Designing a minibinder against a HIT domain-containing protein

Target, HIT domain-containing protein: MNCIFCKIISGELPSARVWEDDKHLAIFDIFPNTKGMTLLLTKQHFDSDVFKMPVEDIKNLSVAAKILSEFLKRGLGVERVAMVMEGTGVNHAHIKMYPMHKGEREMEETKEIAFFNEYPGYISTQIGPKADFEELKKLAEEIKNKN

Starting binder: RRSLSSSADDAVDIIEALARRGDPRAQRVVRAIREDDASSLTAEDRALLREEAAYFERSADLGGGWQLYLSRRHGVLVVFRPSGNVDVFPMDPR

Modelled complex:
């Protein structure tokens, strides 16, 4: 297979395996942005745009993510795990799982406000600038009119 | 150097294209791959590769002779095997 995730699944390339079922493999990200950041892979090769997968495979992947989140919560002592299906790195269906480590300090709101006219190579959950509510209503109608 | 799949051939073409454009870092990587001998790189060459973020923003030593080099900007992931062989994988650019 010409895919790094396929070669990891087959065992040709090394990985830090966390969890596995019949259709899925979970490995740690080797460039984690938080301790225990995990990649949940489909064993079958699907394109990384998971919304192109057959519905049953999306359901199975979502259930696997729920089960994996419980493993990560117990193993890392975290109360929450976030997940993202972005897919712009390796072209193989996966969910990125982010354990949310509780600190002793209160979380501070960033002074920076994020708004992206174009995809910058990552997704941010930081709050953006106030939108014009009438423009939002127009945008919603434009979307509906194209469907 | 071992034969690569069609997708990995595209990633090798990208690295080689940068080398043909005169990029000295890409030229050193291509030379090491073609000679199938990372020992041809000097200590300075290896230090330069680690410091030149434009091509490989991230690197990882996985132990056992496995090394990874990632450039999201140029859309490549390079894997050095313990055998000395090199795999090159395309990455979706940002």
């Amino acid at each position: 297979m010409n895919c790094i995730f396929c070669k990891i699944i087959s065992g040709e390339l090394p990985s830090a395996r966390v969890w596995e079922d019949d259709k899925h493999l979970a490995i740690f990200d080797i460039f984690p942005n938080t301790k225990g950041m995990t990649l949940l892979l489909t064993k079958q090769h699907f394109d990384s745009d998971v919304f192109k997968m057959p519905v049953e495979d999306i359901k199975n992947l979502s259930v696997a993510a729920k089960i994996l989140s419980e493993f990560l919560k117990r193993g890392l002592g975290v109360e929450r795990v976030a997940m993202v299906m972005e897919g712009t790195g390796v072209n193989h269906a996966h969910i990125k799982m982010y354990p949310m480590h509780k600190g002793e300090r209160e979380m501070e709101e960033t002074k920076e406000i994020a708004f992206f006219n174009e995809y910058p190579g990552y997704i941010s959950t930081q709050i953006g600038p106030k939108a014009d509510f009438e423009e939002l209503k127009k945008l919603a109608e434009e979307i509906k009119n194209k469907n | 150097r071992r034969s690569l799949s069609s997708s990995a051939d595209d990633a090798v073409d990208i690295i080689e294209a940068l080398a043909r454009r005169g990029d000295p870092r890409a030229q050193r990587v291509v030379r090491a791959i073609r000679e199938d001998d990372a020992s041809s790189l000097t200590a300075e060459d290896r230090a330069l590769l680690r410091e030149e973020a434009a091509y490989f923003e991230r690197s990882a030593d996985l132990g056992g002779g496995w090394q990874l080099y990632l450039s999201r900007r140029h859309g490549v992931l390079v894997v050095f095997r313990p055998s000395g062989n090199v795999d090159v994988f395309p990455m979706d650019p940002r």

All structures and binding effects described here were computed, and none was measured.

Step 1. Mutating binder tryptophan 66 to phenylalanine and leucine 70 to arginine was predicted to spare affinity. On the binder's second strand, Phe66 still packed against target Leu13 and Pro14, and Arg70 took over the contact with target Phe31. A smaller ring and arginine's hydrocarbon stem apparently sufficed, but the starting design remained the current lead.

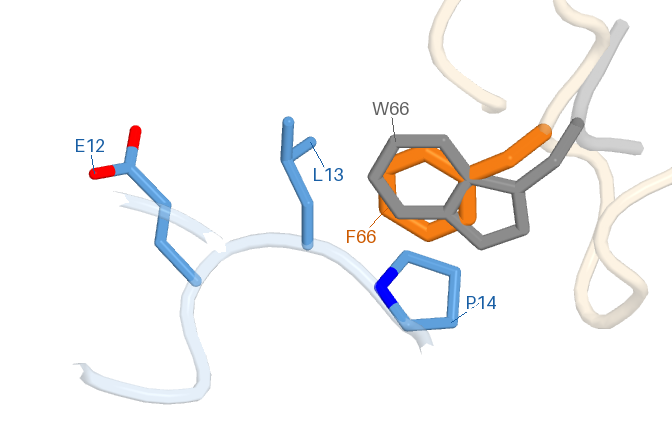
Tryptophan 66 to phenylalanine near target Glu12, Leu13 and Pro14, with the old side chain gray, the new one orange and target residues blue. Throughout, dashed lines are the polar contacts of just the one model drawn; the description keeps to bonds found in a majority of the models.

Step 2. For aspartate 87 to lysine with phenylalanine 89 to glutamine, both on the fourth strand, the predicted outcome was a loss. Binder Phe89 had lain against target Cys3, Ile4, Lys7 and Leu13, while Asp87 grazed the last two. The variant could not be placed reliably, perhaps because glutamine suited this largely nonpolar patch poorly or because the new lysine repelled target Lys7.

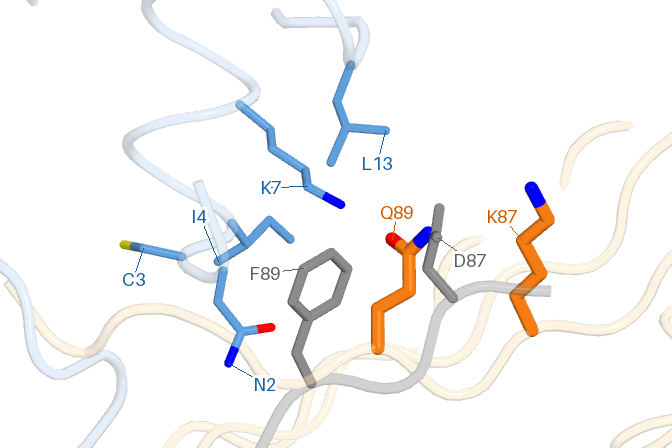
Phenylalanine 89 to glutamine and aspartate 87 to lysine, overlaid on the earlier pose, with target Asn2, Cys3, Ile4, Lys7 and Leu13.

Step 3. Computationally, the binder carrying arginine 81 to histidine and phenylalanine 89 to alanine bound less favorably than the current lead. Arg81, on the third strand, had formed a salt bridge with target Glu12, despite the like charge of target Lys7 nearby. No dependable pose emerged, and losing either that bridge or the large ring at 89 could have been responsible.

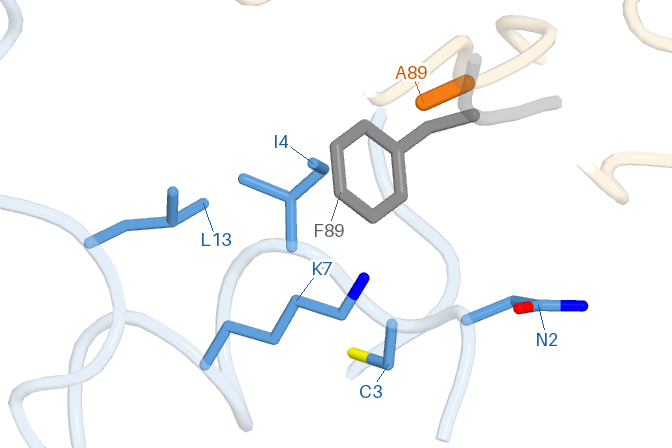
Phenylalanine 89 to alanine near target Asn2, Cys3, Ile4, Lys7 and Leu13.

Step 4. Serine 5 to proline with leucine 77 to tyrosine left predicted affinity about unchanged. Binder loop position 5 made no lasting target contact in either form. On the third strand, Tyr77 kept leucine's contact with target Ile4 and also reached target Val90, which binder Met91 no longer touched. Neither mutation was retained.

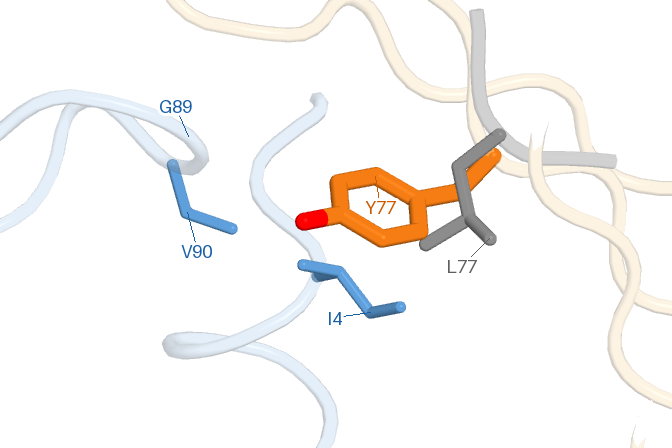
Leucine 77 to tyrosine near target Ile4, Gly89 and Val90.

Step 5. The modelled result of serine 59 to glutamine, arginine 81 to phenylalanine and aspartate 92 to asparagine was a loss. Binder Ser59 had only brushed target Phe31, and Asp92 had made a backbone hydrogen bond with target Gly89. The new pose was uncertain. Phenylalanine cannot form a salt bridge with target Glu12, making position 81 a plausible but unproven cause.

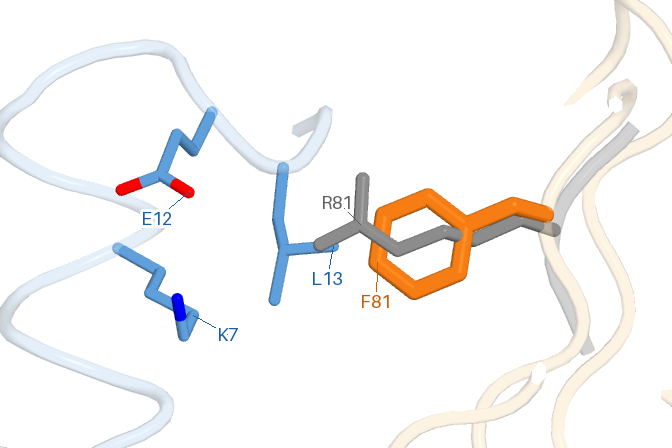
Arginine 81 to phenylalanine near target Lys7, Glu12 and Leu13.

Step 6. The binder carrying only aspartate 92 to proline was computed to bind less well than the current lead. No reliable pose was found. Proline stiffens a loop and lacks an amide hydrogen, so in this sequence it may have disturbed the backbone pairing with target Gly89.

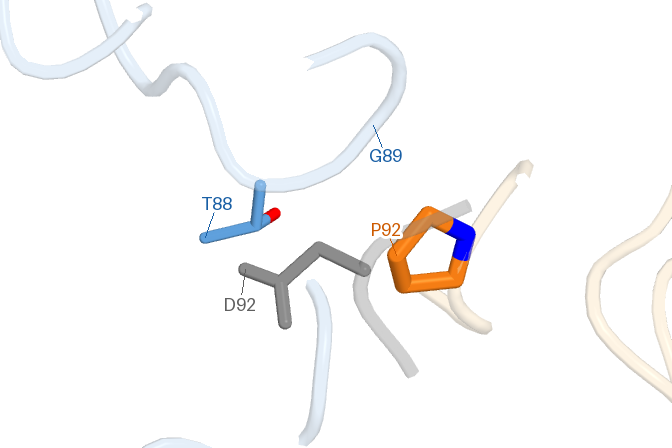
Aspartate 92 to proline near target Thr88 and Gly89.

Step 7. Serine 7 to tyrosine with serine 59 to leucine was predicted to compromise affinity. Binder Ser7, in a loop, had no stable target contact, and Ser59, on the first strand, lay just within reach of target Phe31. The variant's placement was uncertain, and these sparse contacts did not explain why.

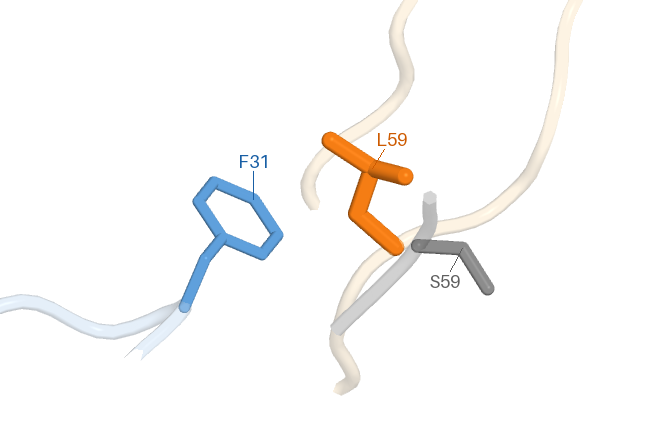
Serine 59 to leucine near target Phe31.

Step 8. For alanine 60 to valine, tryptophan 66 to tyrosine and leucine 70 to tyrosine, the predicted outcome was a wash. Binder positions 60 and 70 still met target Phe31, and Tyr66 still covered target Leu13 and Pro14. These sites seemed to tolerate changes in size when nonpolar surface was preserved. The starting design stayed the current lead.

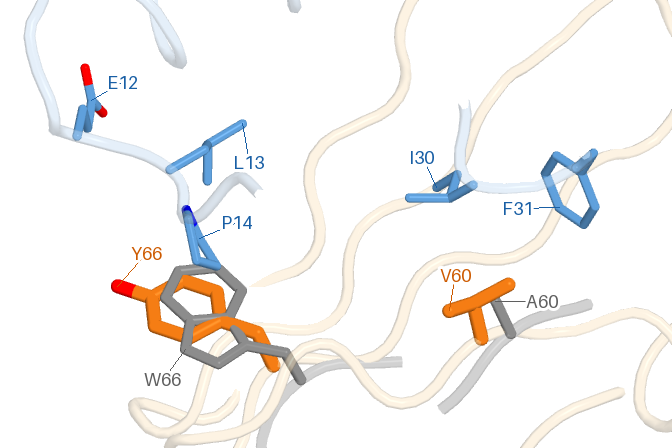
Tryptophan 66 to tyrosine and alanine 60 to valine near target Glu12, Leu13, Pro14, Ile30 and Phe31.

Step 9. Computationally, the binder carrying tryptophan 66 to tyrosine and aspartate 92 to proline bound more favorably, and it became the current lead. Tyr66 kept target Leu13 and Pro14, while Pro92 packed against target Gly89 in place of the hydrogen bond. Binder Leu62 reached target Pro14 and Ile30, and the backbone of binder Asp36 hydrogen bonded to target Asn2. Proline alone had lost, and Tyr66 had appeared in a neutral variant, so the benefit seemed to depend on the combination.

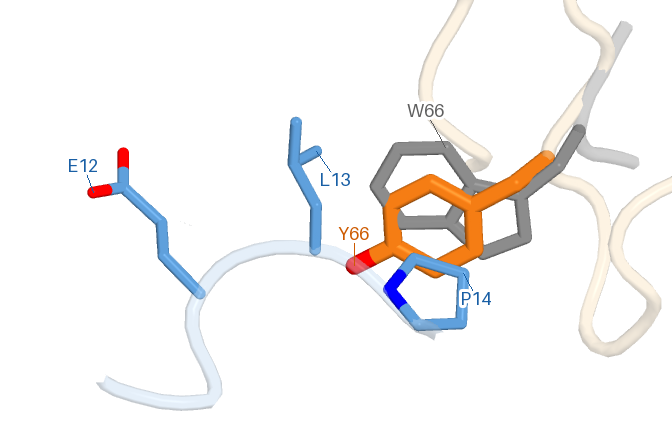
Tryptophan 66 to tyrosine near target Glu12, Leu13 and Pro14.

Step 10. Arginine 58 to glycine with leucine 68 to asparagine was predicted to weaken binding severely. Binder Arg58, on the first strand, had rested on target Phe31, and Leu68, on the second, on both Ile30 and Phe31. No convincing pose remained. Removing one side chain and making the other polar probably stripped the cover from this hydrophobic patch, and glycine may also have loosened the strand.

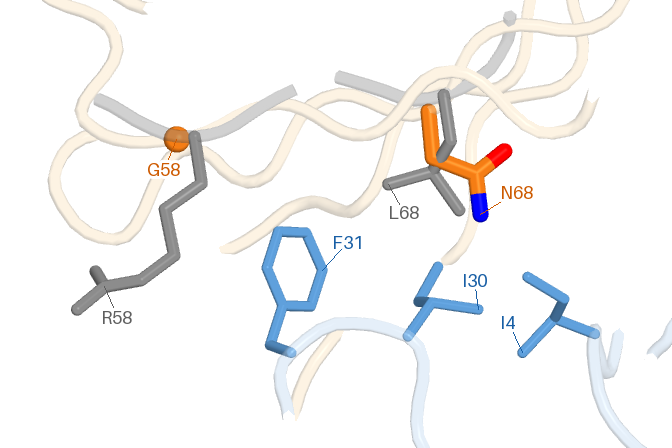
Leucine 68 to asparagine and arginine 58 to glycine near target Ile4, Ile30 and Phe31.

Step 11. The computed outcome for aspartate 36 to glycine was a large gain, making this variant the current lead. The binder loop kept its backbone hydrogen bond to target Asn2, so the contacts did not account for the improvement. Glycine may have let the loop adopt that geometry with less strain, or removing the charge may have helped.

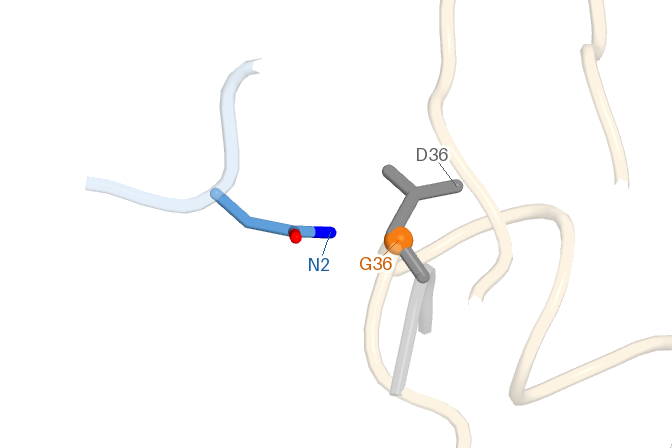
Aspartate 36 to glycine near target Asn2.

Step 12. The binder carrying arginine 58 to valine, tyrosine 66 to histidine and arginine 81 to tyrosine was modelled to bind far less favorably. Val58 lost steady contact with target Phe31, and His66 kept target Pro14 but not Leu13. Tyr81 touched target Leu13 but gave up the salt bridge with Glu12. Binder Leu68 also left target Ile30 and Phe31. New contacts from binder Ser59 and Met91 apparently could not offset such widespread losses.

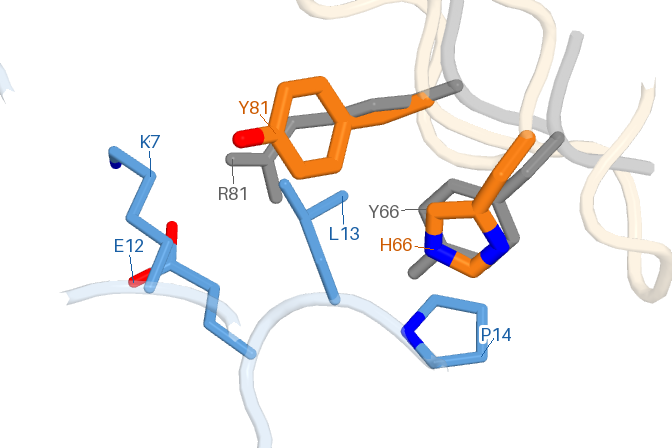
Arginine 81 to tyrosine and tyrosine 66 to histidine near target Lys7, Glu12, Leu13 and Pro14.

Step 13. Tyrosine 66 to glutamate, leucine 70 to alanine and valine 88 to isoleucine together cut predicted affinity sharply. The pose became unreliable. Glutamate put a charge where a ring had covered target Leu13 and Pro14, and alanine offered target Phe31 less surface, so either may have hurt. Binder Val88 had bonded to target Asn2 through its backbone, leaving the effect of isoleucine unclear.

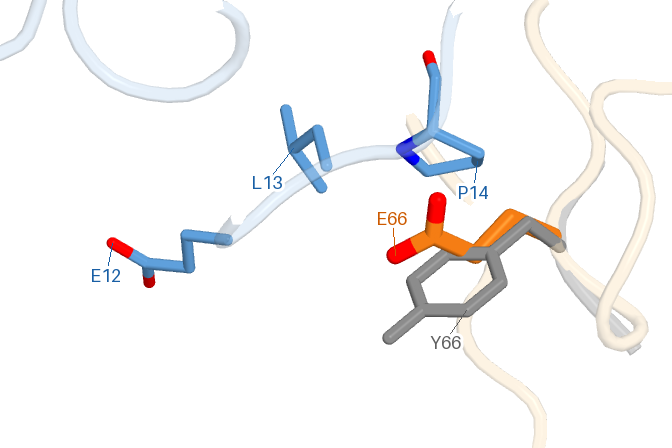
Tyrosine 66 to glutamate, overlaid on the earlier pose, with target Glu12, Leu13 and Pro14.

Step 14. For glutamate 16 to lysine with leucine 77 to phenylalanine, the predicted outcome was essentially a tie. Position 16, in the binder's first helix, had no persistent target contact before or after. Phe77 added target Val90 to the Ile4 contact, much as tyrosine had, while binder Pro92 lost target Gly89. The current lead was unchanged.

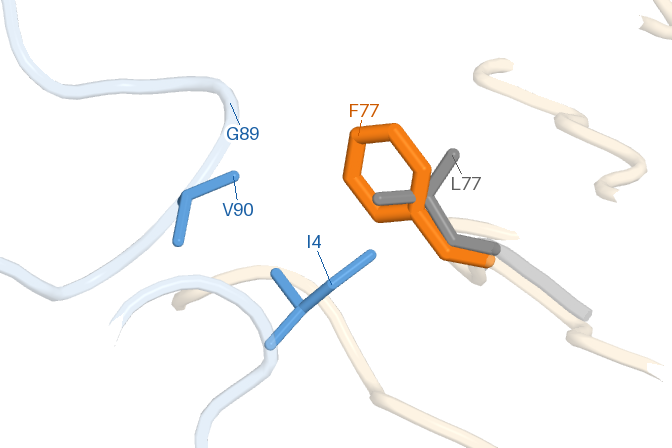
Leucine 77 to phenylalanine near target Ile4, Gly89 and Val90.

Step 15. Computationally, the binder carrying glutamate 51 to arginine, alanine 54 to serine and leucine 77 to phenylalanine bound more favorably, and it became the current lead. Positions 51 and 54, in the third helix, made no steady target contacts, and position 77 exchanged target Ile4 for Val90. Binder Asp87 lost a salt bridge with target Lys7, and Pro92 left target Gly89. The contacts did not explain the gain. Since Phe77 had featured in a tie, the helix mutations may have contributed indirectly.

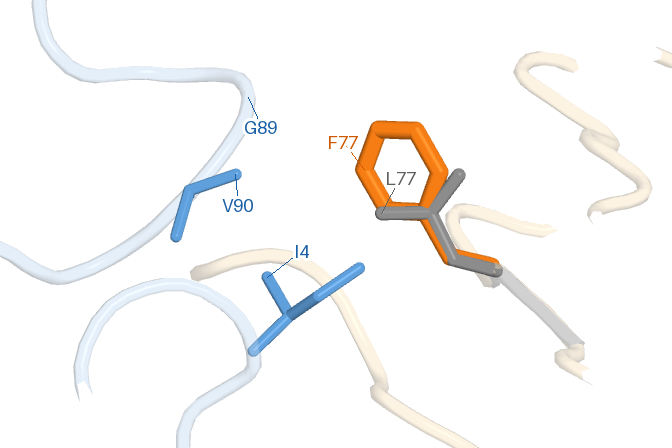
Leucine 77 to phenylalanine beside target Ile4, Gly89 and Val90.

Step 16. The alanine 60 to tyrosine mutation was predicted to spare affinity. The ring kept target Phe31 and extended to Ile30, which binder Leu62 and Leu68 already covered, perhaps explaining why it added little. Alanine was kept.

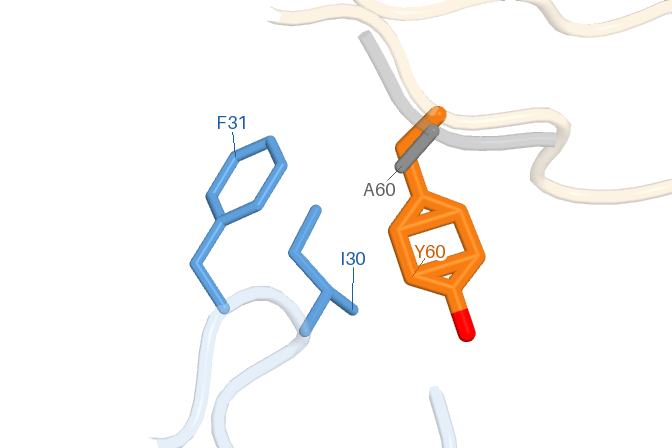
Alanine 60 to tyrosine near target Ile30 and Phe31.

Step 17. The predicted outcome for alanine 60 to tryptophan, arginine 81 to tyrosine and valine 88 to histidine was a large loss. The variant had no trustworthy pose. Tyr81 again removed the charge facing target Glu12, although tryptophan crowding target Phe31 or histidine disturbing the strand beside target Asn2 could also have contributed.

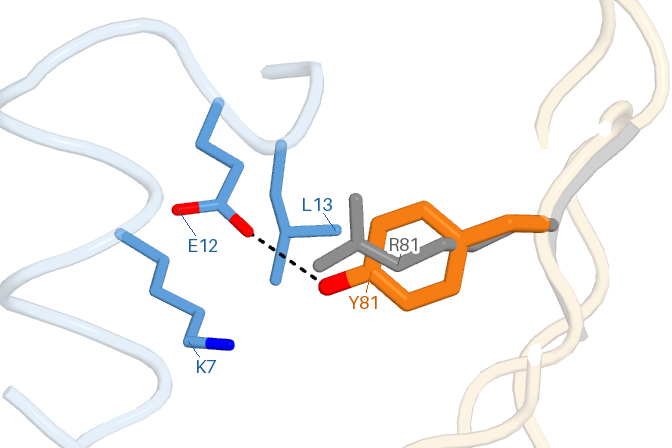
Arginine 81 to tyrosine near target Lys7, Glu12 and Leu13.

The best design came from step 15 and carried Gly36, Arg51, Ser54, Tyr66, Phe77 and Pro92. It was predicted to bind far better than the starting design, with a confidently modelled interface.

Final binder: RRSLSSSADDAVDIIEALARRGDPRAQRVVRAIREGDASSLTAEDRALLRREASYFERSADLGGGYQLYLSRRHGVFVVFRPSGNVDVFPMPPR

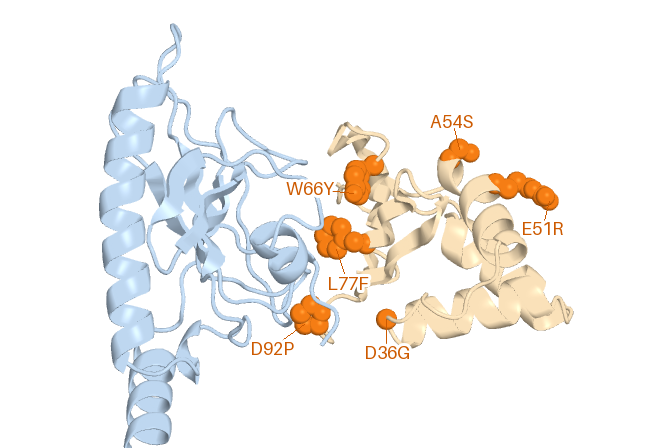
The final complex, with the target pale blue, the binder pale orange and side chains that differ from the start as orange spheres.

The predictions favored broad nonpolar cover of the target. Binder Arg58, Ala60, Leu62, Leu68 and Leu70 shared the patch at target Ile30 and Phe31, where extra bulk at 60 or 70 brought no clear benefit. Target Leu13 and Pro14 suited tyrosine, phenylalanine or tryptophan at binder position 66. Binder Phe89 spanned target Asn2, Cys3, Ile4, Lys7 and Leu13, while Phe77, Met91 and Pro92 covered the target loop from Thr88 to Asn91, with proline favored only alongside Tyr66.

Among polar contacts, the predictions favored binder Arg81 opposite target Glu12, and backbone hydrogen bonds from binder positions 36 and 88 to target Asn2. Glycine at 36 gave the clearest gain from a single mutation. The changes to avoid were replacing Arg81, shortening Arg58, and putting small or polar side chains at 66, 68 or 89, although each was tested only alongside other mutations.